# Antibody variants against olivetolic acid cyclase

The target was olivetolic acid cyclase from *Cannabis sativa*.

Target sequence: MAVKHLIVLKFKDEITEAQKEEFFKTYVNLVNIIPAMKDVYWGKDVTQKNKEEGYTHIVEVTFESVETIQDYIIHPAHVGFGDVYRSFWEKLLIFDYTPRK

Starting Fv, with heavy (HC) and light (LC) chains each numbered sequentially: VH: QVQLVESGGGVVRPGRSLRLSCAASGFTLGDYMMNWVRQAPGKGLEWVAYIANYMGMIYYRDSVKGRFTISRDDSKNTLYLQMNSLRTEDTAVYYCARTNFYVDSPGGFIPLMLVWGLGTTVTVSS VL: DIVMTQSPLSLSVTPGEPASISCRSSQSVSGRNGVVLLDWYLQKPGHSPQLLIYLGSNRLSGVPDRFSGSGSGTEYTLKISRVEAEDVGVYYCMQNLHLPLTFGQGTKLEIK

Predicted starting complex, target first:
Amino acid sequence: MAVKHLIVLKFKDEITEAQKEEFFKTYVNLVNIIPAMKDVYWGKDVTQKNKEEGYTHIVEVTFESVETIQDYIIHPAHVGFGDVYRSFWEKLLIFDYTPRK
Amino acid sequence: QVQLVESGGGVVRPGRSLRLSCAASGFTLGDYMMNWVRQAPGKGLEWVAYIANYMGMIYYRDSVKGRFTISRDDSKNTLYLQMNSLRTEDTAVYYCARTNFYVDSPGGFIPLMLVWGLGTTVTVSS
Amino acid sequence: DIVMTQSPLSLSVTPGEPASISCRSSQSVSGRNGVVLLDWYLQKPGHSPQLLIYLGSNRLSGVPDRFSGSGSGTEYTLKISRVEAEDVGVYYCMQNLHLPLTFGQGTKLEIK
């Protein structure tokens, strides 16, 4: 059963637009290294209905199952990404769900 | 000067324990993913475990899970491998290795084991 | 676990002659868009392993250009165009795609 892994994030105020581009470019390229990641999309909030919460960006990753999310979590490339880039974000909201109609 | 030096190897009987140490110099060990890799006599290399800075993530290969514990002491800049319930098949030279992340490759964020220690020998025999 | 199988396991080469080492994986170690998650290591006699080639074909800084790596899918090759005395040791391929990380059995290179 496919699972969508959503990451809604707010960057720290000092993070520049160039640094945000680096962040997403590097994250998206994890799909080429981590087999569990089936697809990755990201974007900036275009309607800004959540302005007071401060979140500005979203990432969506597709996994084949909840089990394969664990394979991603422990993968050295994902763990290393966290080591390097955890100082960029102020907060994250993470939501994993199985799409339904 | 970046360097890793292992110690704590020795000869022990099956079922006993040993603790290996890996002293780091020239860098802060707690900032990197650190690995243990072993090499049985006359055999090839076998990856054993990692410990990472991010969220304290740890992973073991199945053959040592539950018997070995990887850890580190940031105040001593030292990586450890606690080896319990040792078996004859654990006989090997044990290396510690530091993973560097290589960002400018076409594949993006690549973990590479670039810095290796000198190794310490563990012999488990009756 | 992904099994990495090297051939030959031992190789004796006259100085100045080429050498070729094969590595076969039990499943593809190529990622998406052609990224190859295979590294080559050399362990010289009495020394710890050292990385030579990463991502299938990229030489680490300081590695002589007589070393080259190639391959995709399940078949990979390390070539030494002209073997020198300093090249003696055991060569390992390693897949970097799945945990646990796995090495080939090693190929011992000796000078005739």

All structures and binding effects here were computed, and would need confirming by experiment.

## The CDR-H3 and CDR-H2 contacts

Round 1 made HC G107N in CDR-H3, where the glycine had grazed target N29. Predicted binding was essentially unchanged, and the starting design remained the baseline. The asparagine only brushed target N29 and I33, probably too lightly to matter.

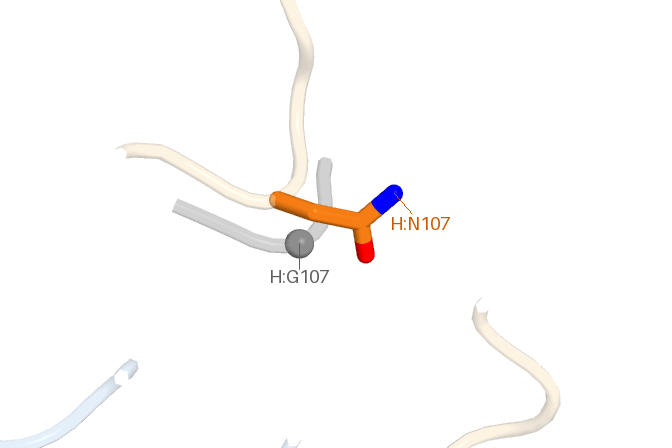
HC G107N, with the old residue gray and the new one orange; target residues, blue in these close-ups, were too distant to draw. Dashes in these pictures mark polar contacts in a single prediction; the description keeps to bonds found in a majority of the models.

Round 2 tried HC F109L, replacing a ring that lay against target T26, G80, F81 and V84. The calculation favored it, and it became the baseline. Leucine kept target G80 and F81 and added A77, while HC V103 reached target Y85. A smaller hydrophobe may have settled more easily against this helix.

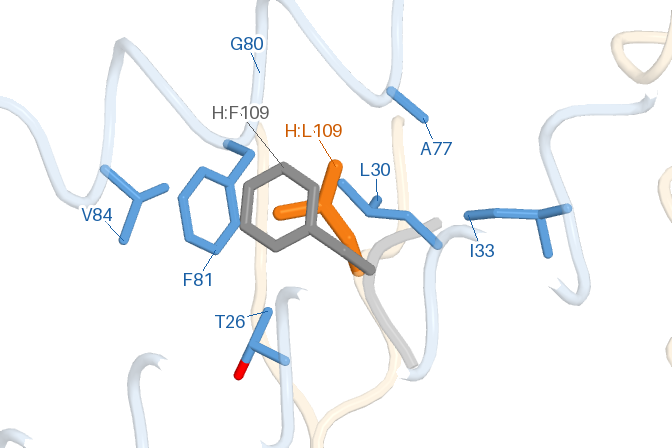
HC F109L among target T26, L30, I33, A77, G80, F81 and V84.

Round 3 paired HC Y54Q with HC P106R. The CDR-H2 tyrosine had covered target V79, G82, D83, R86 and W89, while the proline skimmed K25. The pair scored level with the baseline and was dropped. Glutamine gave up nearly all that packing, perhaps offset by a backbone hydrogen bond from HC R106 to target N29 and a salt bridge from HC D31 to target R86.

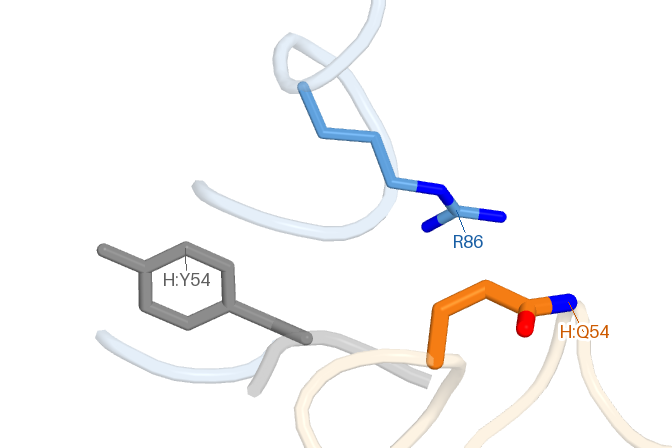
HC Y54Q near target R86, with the old binder laid onto the new pose.

In round 4, HC M57I changed a CDR-H2 residue resting on target I73, I74 and V79. The calculation was indifferent, so methionine stayed. Isoleucine met the same residues, apparently an equivalent cover for this hydrophobic patch.

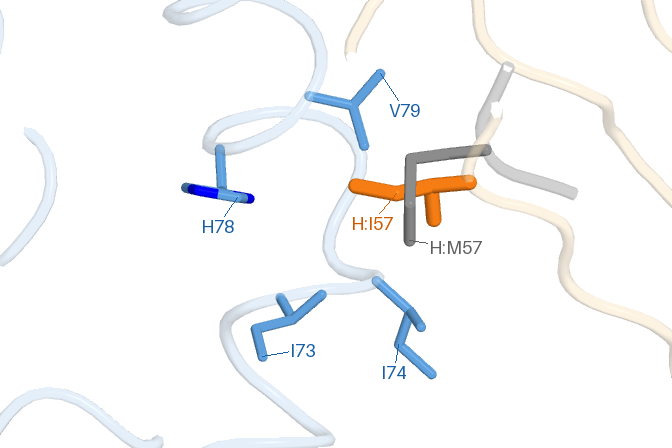
HC M57I beside target I73, I74, H78 and V79.

Round 5 made HC G107E, at a glycine now lightly touching target K25, T26 and N29. There was no predicted gain or loss, and the baseline held. Glutamate only grazed target N29 and I33, forming no salt bridge with K25.

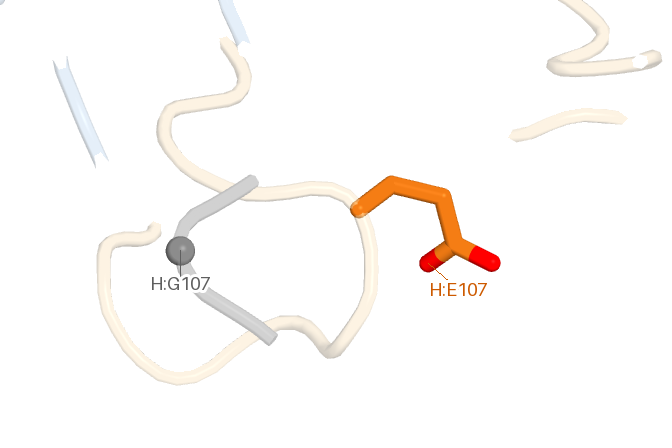
HC G107E, with the old binder laid onto the new pose and no target residue near enough to draw.

## CDR-L1 and the heavy-chain loops

Round 6 combined HC Y54H, HC L109M and LC R32Q. The tyrosine and leucine had lain along the target helix around G80, while the CDR-L1 arginine hydrogen-bonded to the backbone of target V31, P35 and M37. Predicted binding was weaker. Methionine touched more of the target, but histidine covered less and glutamine lost those hydrogen bonds; either loss could have contributed.

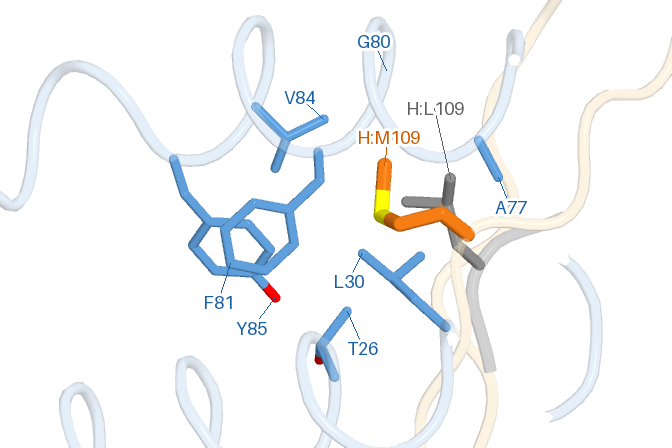
HC L109M among target T26, L30, A77, G80, F81, V84 and Y85.

Round 7 took HC L109M and LC R32W, at two of those same sites, with HC M33N, whose CDR-H1 methionine had rested on target P76 and V79. The set scored below the baseline. The antibody adopted a different pose, with HC N33 bonding to target D83, HC M109 on target I73, H78 and V79, and LC W32 on target R86, W89 and L92. That shift obscured the individual effects.

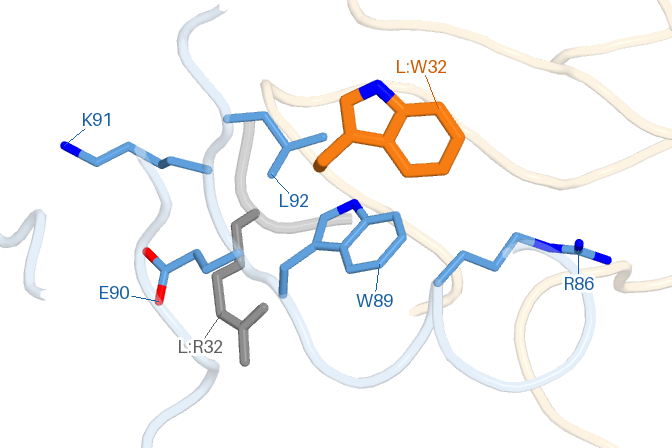
LC R32W near target R86, W89 and L92, with the old binder laid onto the new pose.

Round 8 introduced HC N53R and HC M57K. The asparagine had brushed target D83 and R86, and the methionine covered I73, I74 and V79. The calculation disfavored the pair. Arginine engaged target D83, but lysine kept only V79, suggesting that a charge suited the hydrophobic patch poorly.

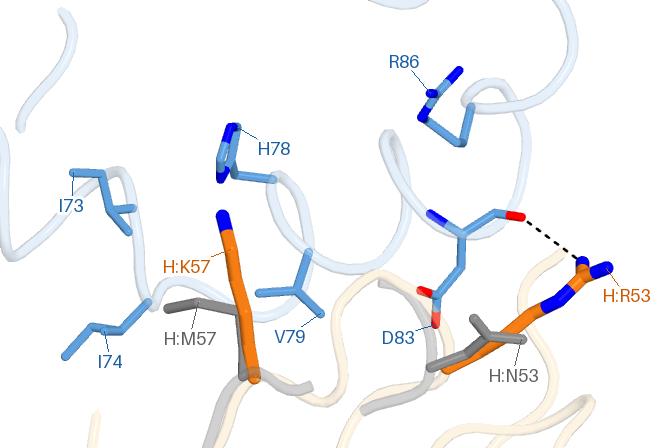
HC N53R and HC M57K with target I73, I74, V79, D83 and R86.

Round 9 tested LC R32W alone, removing the arginine that bonded to the target backbone between V31 and M37. The result was a predicted loss, leaving the round 2 baseline in place. Tryptophan held target V31 and N32 but lost P35 and M37. Arginine can donate hydrogen bonds to several carbonyls at once, which probably outweighed its proximity to the positive target K38.

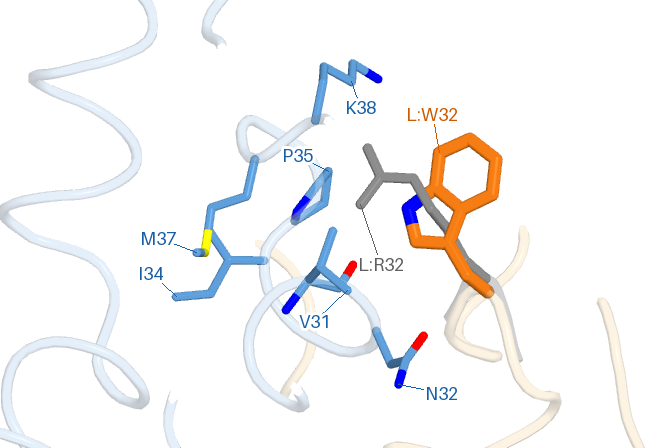
LC R32W beside target V31, N32, I34, P35, M37 and K38.

## Along the target helices

Round 10 joined HC G107N with HC G108L. Both glycines had skimmed target N29, the first also K25 and T26. Predicted binding was far stronger, and both substitutions entered the baseline. Asparagine now lay against target K25 and T26 with a backbone hydrogen bond to N29, and leucine covered I33. Since HC G107N had been neutral in the starting design, the gain likely needed the leucine, alone or in partnership.

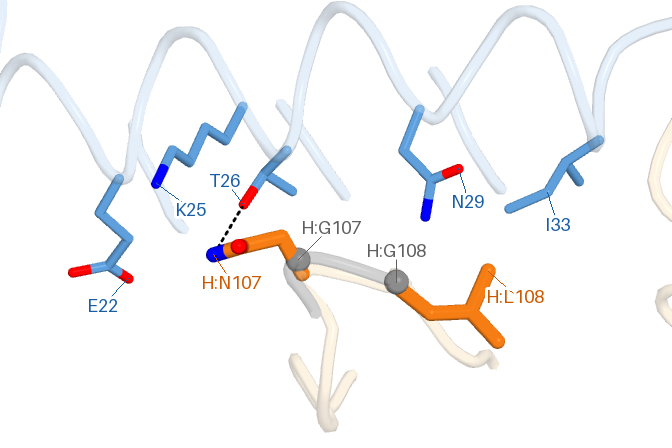
HC G107N and HC G108L with target E22, K25, T26, N29 and I33.

Round 11 repeated HC M57I, with the methionine now on target I73 and V79. It scored about even and was not kept. Isoleucine traded target I73 for I74, seemingly a like-for-like exchange.

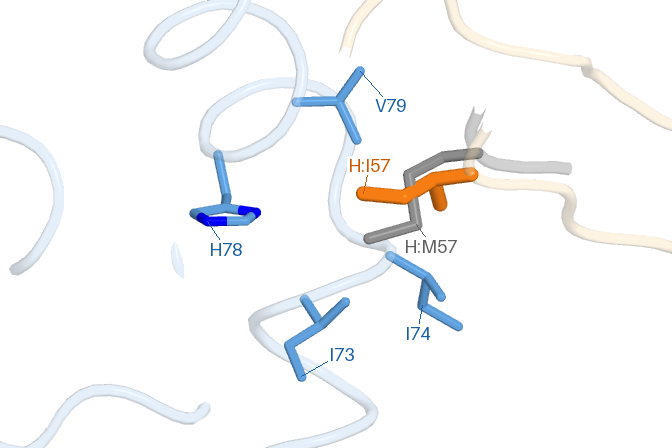
HC M57I with target I73, I74, H78 and V79.

Round 12 made HC L108W and LC L99V, replacing a leucine on target I33 and a CDR-L3 leucine on I74 and P76. Predicted binding hardly moved, so both leucines stayed. Tryptophan packed against and hydrogen-bonded to target N29, and valine met I74 and H75. The new contacts may have balanced those lost.

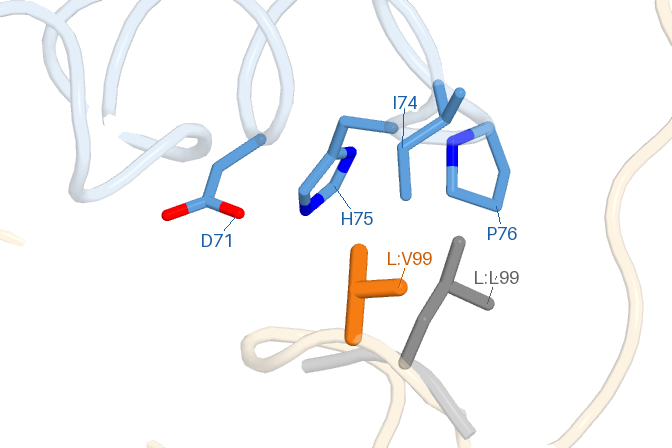
LC L99V beside target D71, I74, H75 and P76.

Round 13 brought together HC F101V, HC P111M and LC H98R. The phenylalanine had touched target G80 and D83, the proline nothing consistently, and the histidine target P35. The variant scored far below the baseline. Methionine reached target P76 and G80 and arginine kept P35, but valine lost D83, and HC V103 left target T26 and Y85. Removing the ring may have unsettled CDR-H3, although no substitution was isolated.

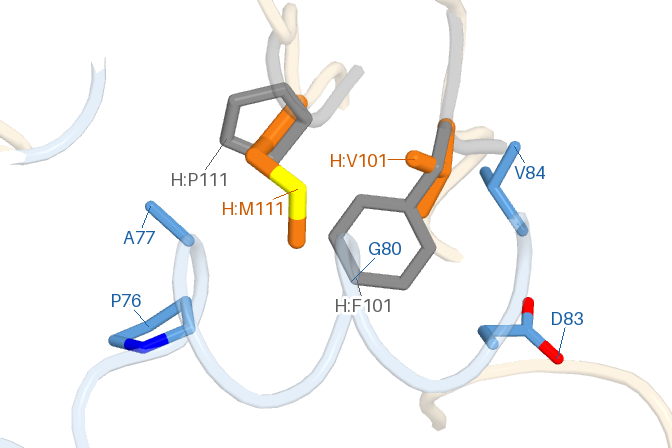
HC F101V and HC P111M with target P76, A77, G80, D83 and V84.

Round 14 placed HC D31Y and HC M33W in CDR-H1, where aspartate had grazed target D83 and methionine covered P76 and V79. The predicted loss was large, and neither was retained. Tyrosine found no stable partner, while tryptophan kept the methionine's contacts. HC F101, HC V103 and HC L108 each lost packing, so the added bulk may have displaced CDR-H3.

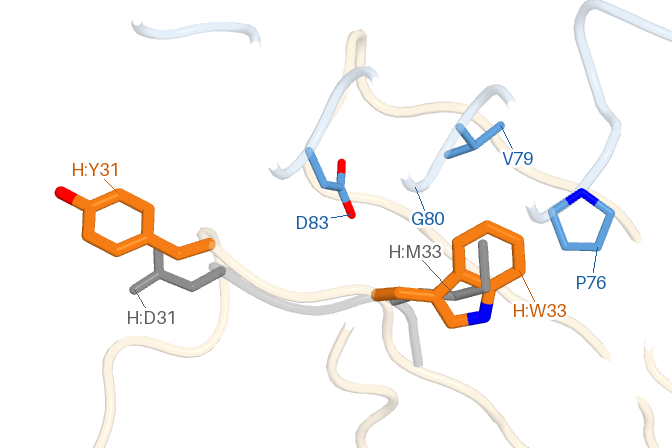
HC D31Y and HC M33W with target P76, V79, G80 and D83.

## Around target V79, D83 and N29

Round 15 combined HC N53S, HC M57I and HC P106S. The asparagine had hydrogen-bonded to target D83, the methionine touched I73 and V79, and the proline brushed N29. This set scored above the baseline and replaced it. HC S53 bonded to target R86, HC I57 covered target I74 and V79, and HC S106 made a backbone hydrogen bond to target N29. Isoleucine alone had been neutral, so one or both serines probably contributed.

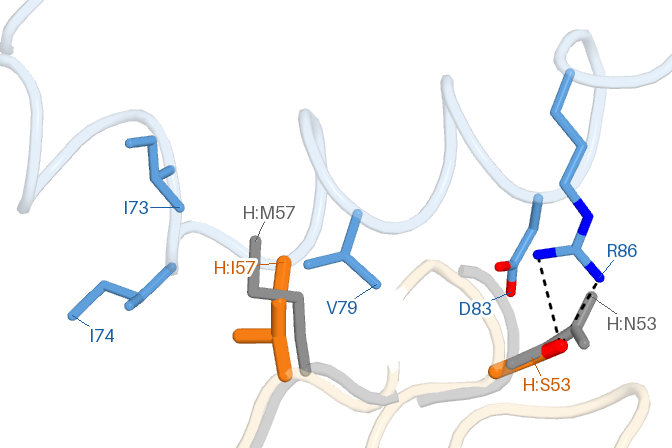
HC N53S and HC M57I with target I73, I74, V79, D83 and R86.

Round 16 tried HC M33L and HC N107G, replacing side chains on target P76 and V79 and on K25 and T26, respectively. The calculation showed no preference, and the baseline stood. Leucine only grazed target V79, while glycine kept the backbone bond to N29. The asparagine side chain thus seemed dispensable, perhaps helped by a new backbone bond from HC S105 to target K25.

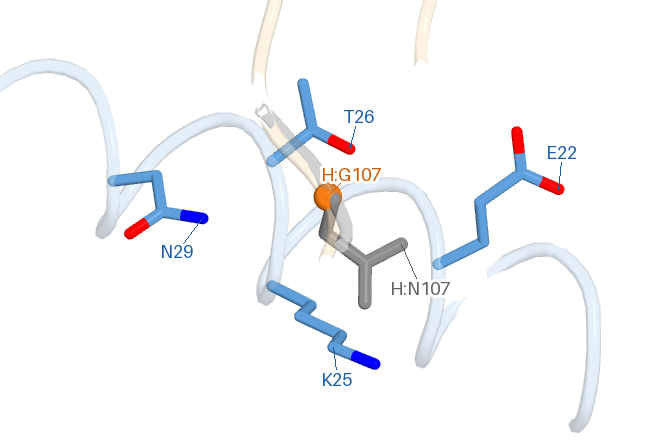
HC N107G near target E22, K25, T26 and N29.

Round 17 made HC F101H, changing a ring that spanned target P76, G80 and D83. Predicted binding weakened, so phenylalanine stayed. Histidine retained only target G80; as with valine, a smaller side chain apparently covered too little of the helix.

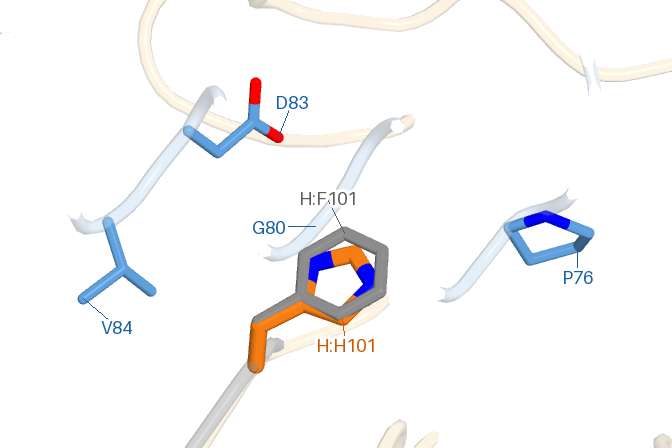
HC F101H beside target P76, G80, D83 and V84.

## The whole interface

The best design came from round 15 and scored far above the start in the calculation. Its substitutions were all on HC: N53S, M57I, P106S, G107N, G108L and F109L.

Final sequence: VH: QVQLVESGGGVVRPGRSLRLSCAASGFTLGDYMMNWVRQAPGKGLEWVAYIASYMGIIYYRDSVKGRFTISRDDSKNTLYLQMNSLRTEDTAVYYCARTNFYVDSSNLLIPLMLVWGLGTTVTVSS VL: DIVMTQSPLSLSVTPGEPASISCRSSQSVSGRNGVVLLDWYLQKPGHSPQLLIYLGSNRLSGVPDRFSGSGSGTEYTLKISRVEAEDVGVYYCMQNLHLPLTFGQGTKLEIK

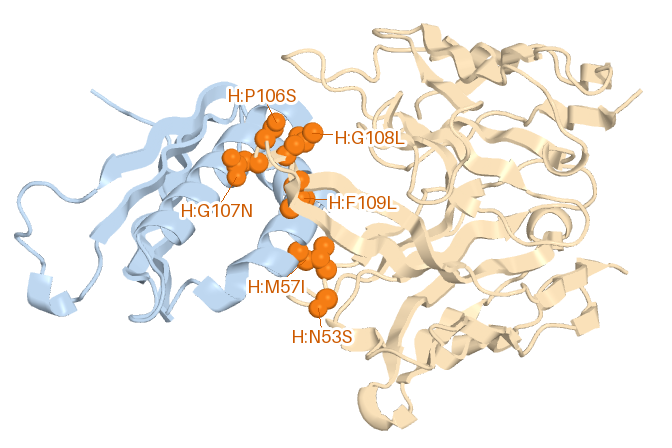
The final complex, with the target pale blue, the binder pale orange and side chains that differ from the start as orange spheres.

The predictions favored hydrophobic cover of the target from I74 to F81, with phenylalanine at HC 101, leucine at HC 109, methionine or isoleucine at HC 57, and methionine or perhaps leucine at HC 33. HC Y54 extended the interface toward target W89, though it was replaceable in one combination. Near target N29 and I33, they favored a large hydrophobe at HC 108 alongside backbone hydrogen bonds from HC 106 and HC 107. Among polar side chains, they preferred arginine at LC 32 against the target backbone and, within a combination, serine at HC 53 beside target R86.

The calculation disfavored smaller residues at HC 101 and replacement of LC R32, as well as the paired aromatics at HC 31 and HC 33 and the paired positive charges at HC 53 and HC 57.